Student: The target is a putative DNA-binding protein, with this sequence: MTTEELKYILLGLRNLTDENEIAEFKEAKSGYDFSKLGKYFSALSNEANLKGVPYAWLVFGIENKKHAIVGSQFRPKRKDLDSMKSEIANKTTNRITFIEIYELNEPEGRVVMFQIPSAPKGFPISFEGTITDETMKSFLL

The starting minibinder is: MIIFKGKEFEDLDKFDFSPETLKTIEKLGEQFKKLFPDKKYVEYNFAEPGSNILYDIIFEIKTGKTYVKKLDDQ

Backbone model:
Amino acid sequence: MTTEELKYILLGLRNLTDENEIAEFKEAKSGYDFSKLGKYFSALSNEANLKGVPYAWLVFGIENKKHAIVGSQFRPKRKDLDSMKSEIANKTTNRITFIEIYELNEPEGRVVMFQIPSAPKGFPISFEGTITDETMKSFLL
Amino acid sequence: MIIFKGKEFEDLDKFDFSPETLKTIEKLGEQFKKLFPDKKYVEYNFAEPGSNILYDIIFEIKTGKTYVKKLDDQ
């Protein structure tokens, strides 16, 4: 995908121009917790599946209220972004992972766009999720 | 409330979710039940897009009961 195409997509996401698009924005200025990132991956992937859309987006470098670009230093080296595909795959149901991780360098700051595939129909996914026969201990109030 | 892996989860009805959100959670539970009918519990995550709120979900296969933990989001 070209830089111009990515800028067009990002503008559409920031302006909420298509109600069928799924996006989550995080500032992630200095970093972001990997476990929480993986949890958003699985949640957004399942939402895309239920809505019948092919992708969801997780976008770093954007503040949540006005969707202004604030910039992110999340994994500033390209190799560390690329390695996330296998890191996520190792912890998701059926090894589902990012389609691609895009970097955009805007005048206001760096934006990282995570393209998250829709989970297969009928096959919701978990990130490090437990599927168990174990009896839970319950505490009911 | 239940405790799972040292984390406290509340019953689904303790949360003021919209009918649309409740239907989404119900559909996810139905899909997990079809995949893992002989399991007791499935742990997964849920987020409403654009909400900036993330949840841990425990779904009990046999009963259809759902337990929810709201996560801090930074």
């Amino acid at each position: 995908m070209t830089t111009e195409e990515l800028k067009y997509i990002l503008l559409g996401l920031r302006n909420l121009t298509d109600e069928n698009e799924i996006a989550e924005f995080k500032e992630a200025k200095s970093g972001y917790d990997f476990s929480k990132l993986g949890k958003y991956f699985s949640a957004l992937s399942n939402e895309a599946n239920l809505k019948g859309v092919p992708y969801a987006w997780l976008v770093f470098g954007i503040e949540n209220k006005k969707h202004a670009i604030v910039g992110s230093q999340f994994r500033p080296k390209r190799k560390d972004l690329d390695s996330m595909k296998s890191e996520i795959a190792n912890k998701t149901t059926n090894r589902i992972t990012f389609i691609e991780i895009y970097e955009l360098n805007e005048p206001e700051g760096r934006v990282v766009m995570f393209q998250i595939p829709s989970a297969p129909k009928g096959f919701p996914i978990s990130f490090e999720g437990t599927i168990t026969d174990e009896t839970m201990k319950s505490f009911l109030l | 409330m239940i405790i799972f892996k040292g984390k406290e989860f509340e019953d689904l009805d303790k949360f003021d979710f919209s009918p649309e959100t409740l239907k989404t959670i119900e559909k996810l539970g139905e899909q997990f039940k079809k995949l893992f009918p002989d399991k007791k519990y499935v742990e997964y995550n849920f987020a409403e897009p654009g909400s900036n709120i993330l949840y841990d979900i425990i779904f009990e296969i046999k009963t259809g009961k759902t337990y929810v933990k709201k996560l801090d989001d930074q």

Where do they meet?

Tutor: A binder strand pairs with target Thr130 and Thr132, while a binder helix lies against target Leu50 and Pro124. Target Lys39, Tyr40 and Met136 offer further surface. All structures and binding changes here are computed, not observed.

Student: Is predicted binding lower or higher after mutating the binder's leucine 35 to tryptophan and aspartate 72 to glutamate?

Tutor: Much lower, with no reliable pose. Leu35 originally rests on target Phe123 and Pro124, and Asp72's backbone bonds to target Lys36. Tryptophan may be too bulky, but this variant cannot separate the mutations.

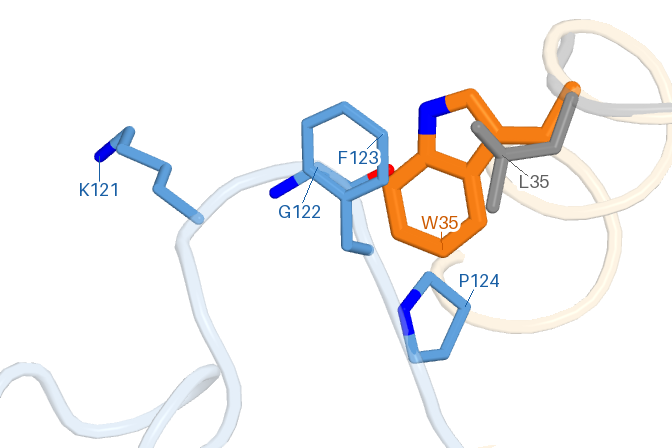
Leucine 35 to tryptophan, overlaid on the earlier pose near target Phe123 and Pro124, with the old side chain gray, the new orange and the target blue. The close-ups each come from a single predicted structure, whose polar contacts are dashed; the text counts only contacts that most of the models share.

Student: What happens with leucine 35 to glutamine and asparagine 45 to tryptophan?

Tutor: Predicted binding improves, making this the reference, the best design so far. Gln35 keeps target Phe123 but leaves Pro124. Trp45 retains asparagine's contact with target Lys39, and also lies against Phe127 and hydrogen-bonds to its backbone. The ring plausibly fills more space, though either mutation could contribute.

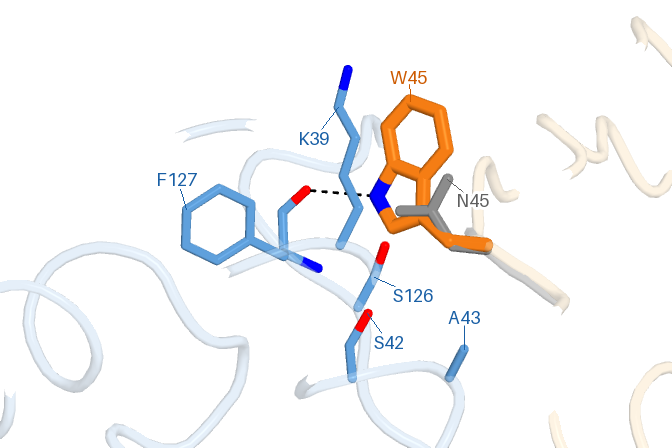
Asparagine 45 to tryptophan, near target Lys39 and Phe127.

Student: Does predicted binding go down with leucine 28 to asparagine and glutamine 35 to leucine?

Tutor: Yes, sharply, and no dependable pose emerges. The starting design accommodates Leu35, so suspicion falls on polar asparagine replacing Leu28 against target Asn46 and Leu50.

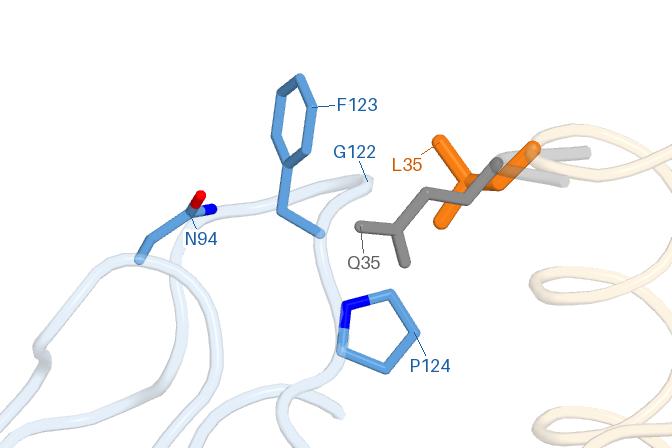
Glutamine 35 to leucine, near target Phe123 and Pro124.

Student: Is binding predicted lower or higher after tyrosine 44 to glutamate?

Tutor: Lower. Tyr44, in the pairing strand, only grazes target Ser126. Glutamate hydrogen-bonds to target Ser42, Asn46 and Ser126, but binder Gln35, Glu43 and Trp45 lose contacts. The new bonds may not repay burying a charge.

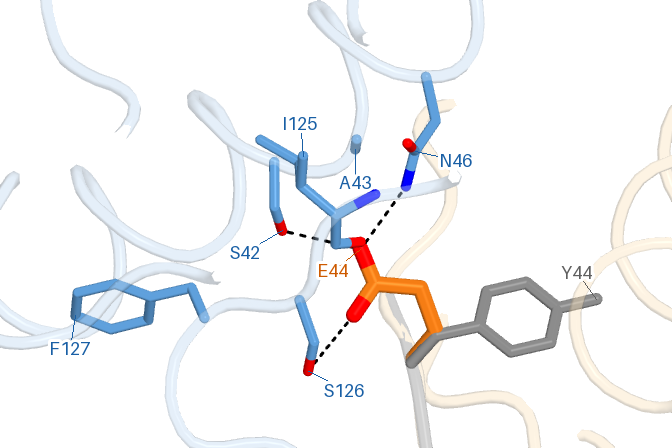
Glutamate replacing tyrosine 44, near target Ser42, Asn46 and Ser126.

Student: What if we go with glutamate 43 to histidine?

Tutor: Predicted binding gets much weaker. Histidine preserves the strand's backbone bonds to target Ser126 and Thr130, but loses glutamate's side-chain bonds to Thr130 and its contact with Gly129. A ring probably fits this spot poorly.

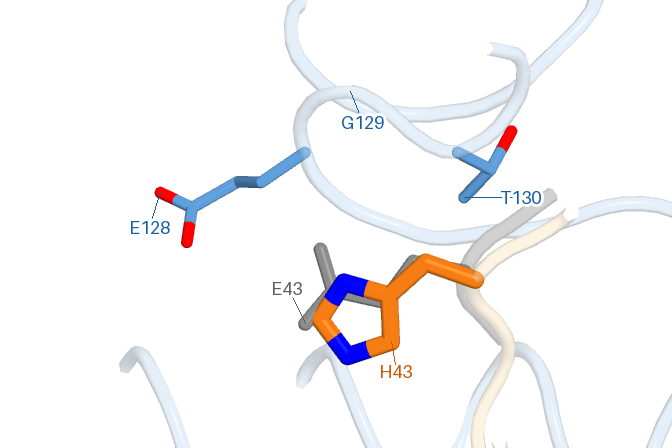
Glutamate 43 to histidine, near target Gly129 and Thr130.

Student: Does leucine 28 to methionine reduce predicted binding?

Tutor: Yes. Methionine still touches target Asn46 and Leu50, while binder Phe4 and Lys5 lose target Thr130. The local contacts don't explain the drop; leucine's shape may simply fit better.

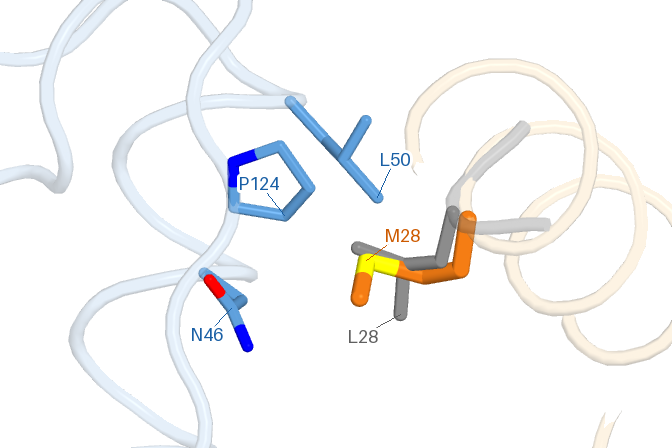
Leucine 28 to methionine, near target Asn46 and Leu50.

Student: Lower or higher with phenylalanine 36 to glutamate and tryptophan 45 to alanine?

Tutor: Predicted binding is far lower, with no trustworthy pose. A charge replaces the ring covering target Ile131, and alanine removes the ring reaching target Phe127. Either could be responsible.

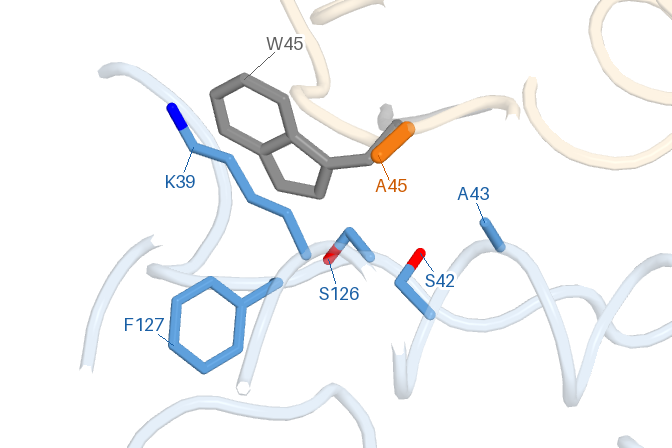
Tryptophan 45 to alanine, near target Lys39 and Phe127.

Student: What happens with glutamate 43 to tyrosine?

Tutor: Predicted binding weakens greatly, and the pose becomes uncertain. As with histidine, a ring seems a poor substitute for a flexible carboxylate bonding to target Thr130.

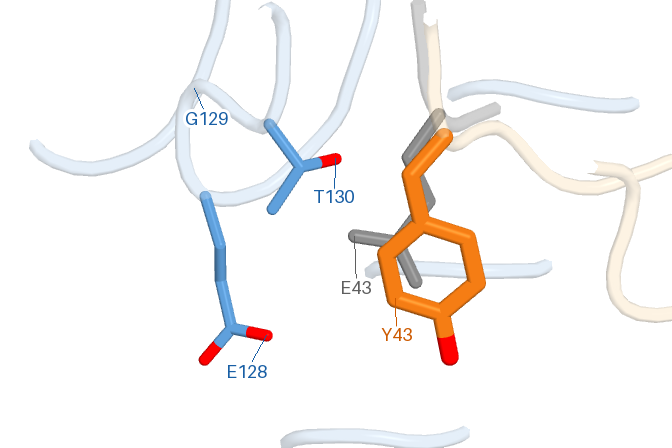
Glutamate 43 to tyrosine, near target Gly129 and Thr130.

Student: Does predicted binding fall with leucine 28 to valine?

Tutor: Yes, steeply. Valine keeps target Leu50 and gains Pro124, but loses Asn46. It is shorter and less suited to a helix, suggesting that hydrophobicity alone is insufficient here.

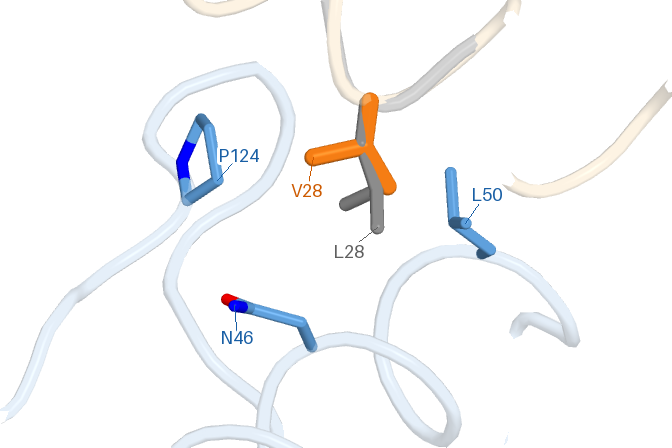
Leucine 28 to valine, near target Asn46, Leu50 and Pro124.

Student: Is predicted binding lower or higher after proline 49 to alanine and aspartate 72 to glutamate?

Tutor: Neither; essentially the same, so the reference stays. Pro49 only brushes target Glu47, and alanine makes no lasting contact. Either acid at 72 skims target Lys36. This tolerance points toward Trp35 as the earlier problem, though the background differs.

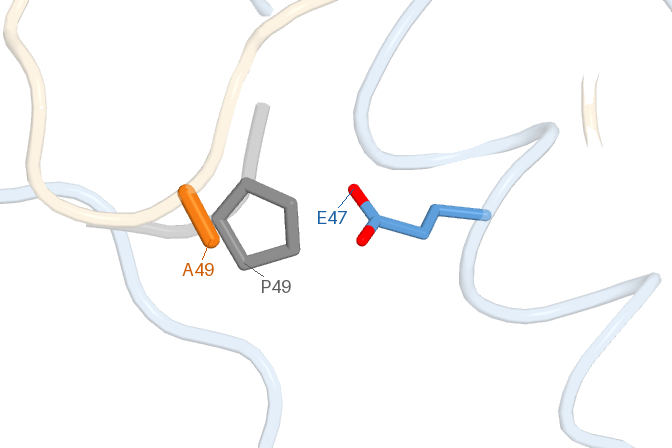
Proline 49 to alanine, near target Glu47.

Student: What if we go with glutamine 74 to arginine?

Tutor: Predicted binding is roughly unchanged. The binder's last residue loses its backbone bond to target Lys36, which neighboring Asp73 now touches. This tail seems to matter little.

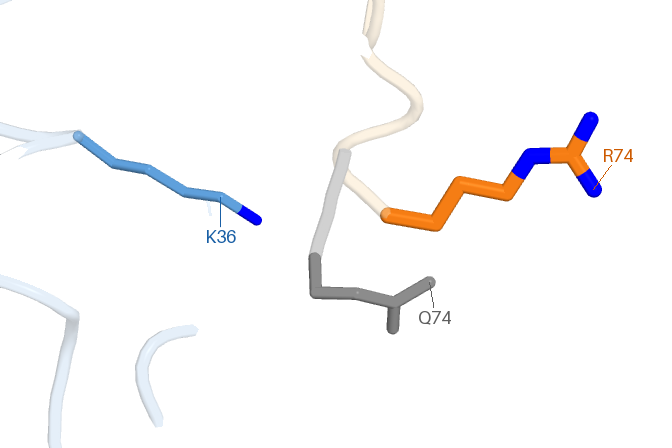
Glutamine 74 to arginine, near target Lys36.

Student: Does predicted binding decrease with phenylalanine 4 to tyrosine and tryptophan 45 to alanine?

Tutor: Yes, greatly. Tyr4 keeps target Met136 but loses Thr130 and Thr132. Ala45 keeps target Lys39 but loses both packing and hydrogen bonding with Phe127. Both losses could matter.

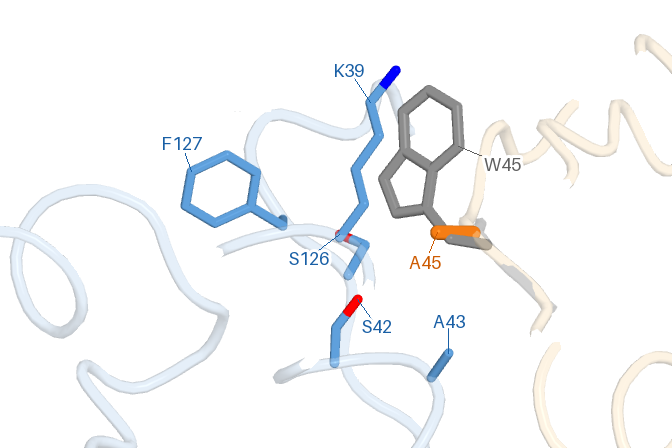
Tryptophan 45 to alanine, near target Lys39, Ser126 and Phe127.

Student: Lower or higher after glutamine 31 to leucine and leucine 54 to alanine?

Tutor: Much lower, by prediction. Leu31 touches target Gly122 and Pro124 as glutamine does, whereas Ala54 keeps target Tyr40 but no longer reaches Lys39. That suggests a gap at 54, without clearing Leu31.

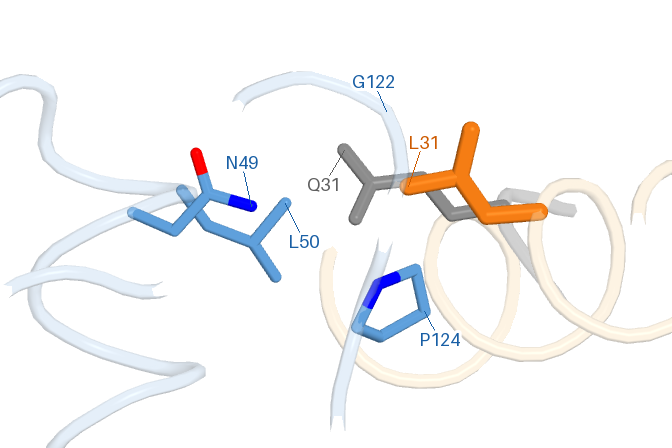
Glutamine 31 to leucine, near target Gly122 and Pro124.

Student: What happens with leucine 54 to lysine?

Tutor: Predicted binding gets far weaker, leaving no reliable pose. Leucine sits against target Lys39 and Tyr40, so lysine probably brings like charges together where nonpolar packing is preferred.

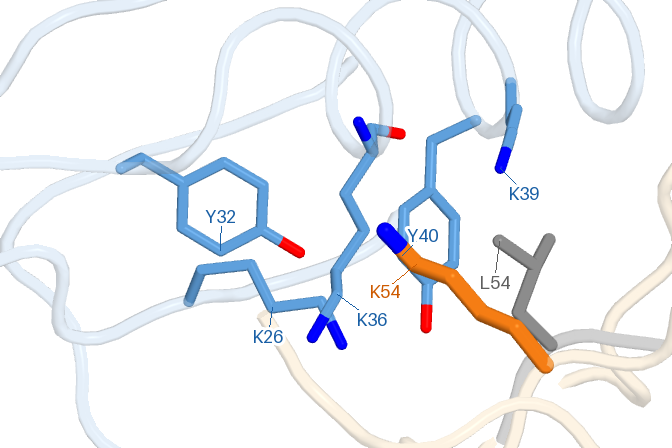
Leucine 54 to lysine, overlaid on the earlier pose near target Lys39 and Tyr40.

Student: Does predicted binding drop with isoleucine 3 to leucine and phenylalanine 32 to alanine?

Tutor: No, it stays level, and neither is kept. Leu3 sits closer against target Phe139. Ala32 largely gives up target Pro124, but binder Leu28 and Tyr44 now touch it, perhaps compensating. Binder Trp45 loses its packing against target Phe127, so that contact seems dispensable.

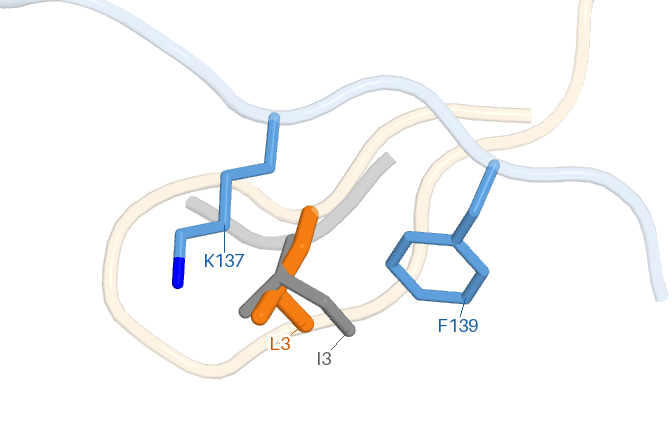
Isoleucine 3 to leucine, near target Lys137 and Phe139.

Student: Is predicted binding lower or higher after isoleucine 3 to methionine?

Tutor: Essentially the same, so isoleucine stays. Both only graze the region around target Phe139, which seems undemanding.

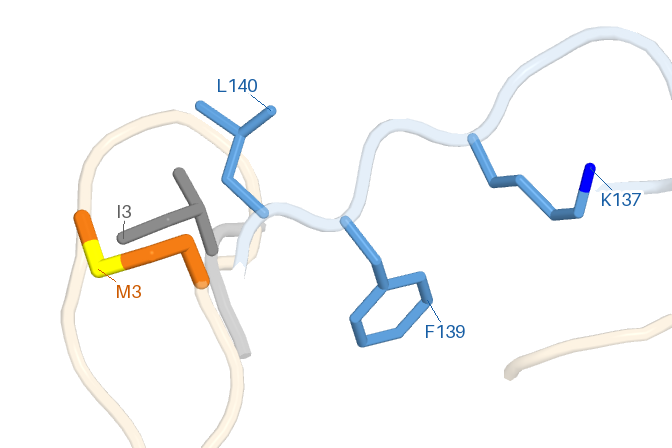
Isoleucine 3 to methionine, near target Lys137 and Phe139.

Student: What happens with asparagine 52 to glycine?

Tutor: Predicted binding improves, and this becomes the reference. Asparagine's hydrogen bond to target Lys26 and contact with Asn64 give way to a backbone bond with target Tyr40. Glycine may let the start of this strand settle closer.

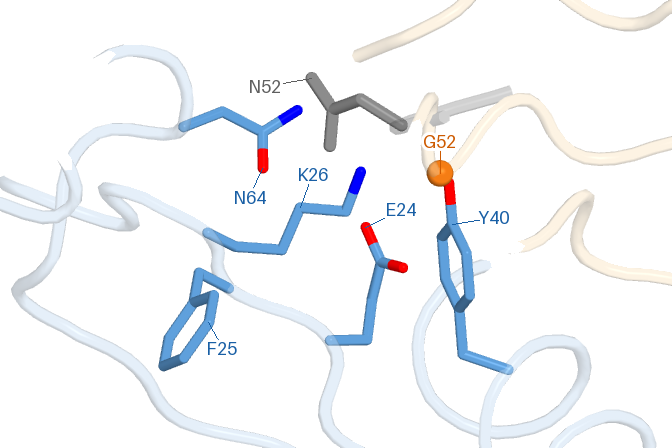
Asparagine 52 to glycine, near target Lys26, Tyr40 and Asn64.

Student: Which design is best overall?

Tutor: That one, carrying Gln35, Trp45 and Gly52. It has a confidently modelled interface and far better predicted binding than the start: MIIFKGKEFEDLDKFDFSPETLKTIEKLGEQFKKQFPDKKYVEYWFAEPGSGILYDIIFEIKTGKTYVKKLDDQ

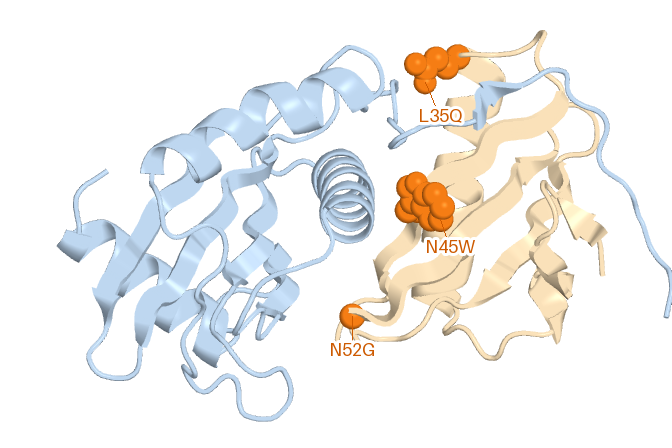
The final complex, with the target pale blue, the binder pale orange and the changed side chains as orange spheres.

Student: What does this target want from a binder?

Tutor: The predictions favor a strand pairing through binder Tyr41 and Glu43 with target Thr132 and Thr130, flanked by nonpolar packing: Leu28 against target Leu50, and Leu54 against target Lys39 and Tyr40. They favor glycine at 52 and, on evidence from paired mutations only, Gln35 by target Phe123, Trp45 by target Phe127, Phe36 on target Ile131 and Phe4 on target Met136.

They disfavor rings at 43, glutamate at 44, lysine at 54, methionine or valine at 28, and probably tryptophan at 35. Binder positions 3, 32, 49, 72 and 74 appear more forgiving.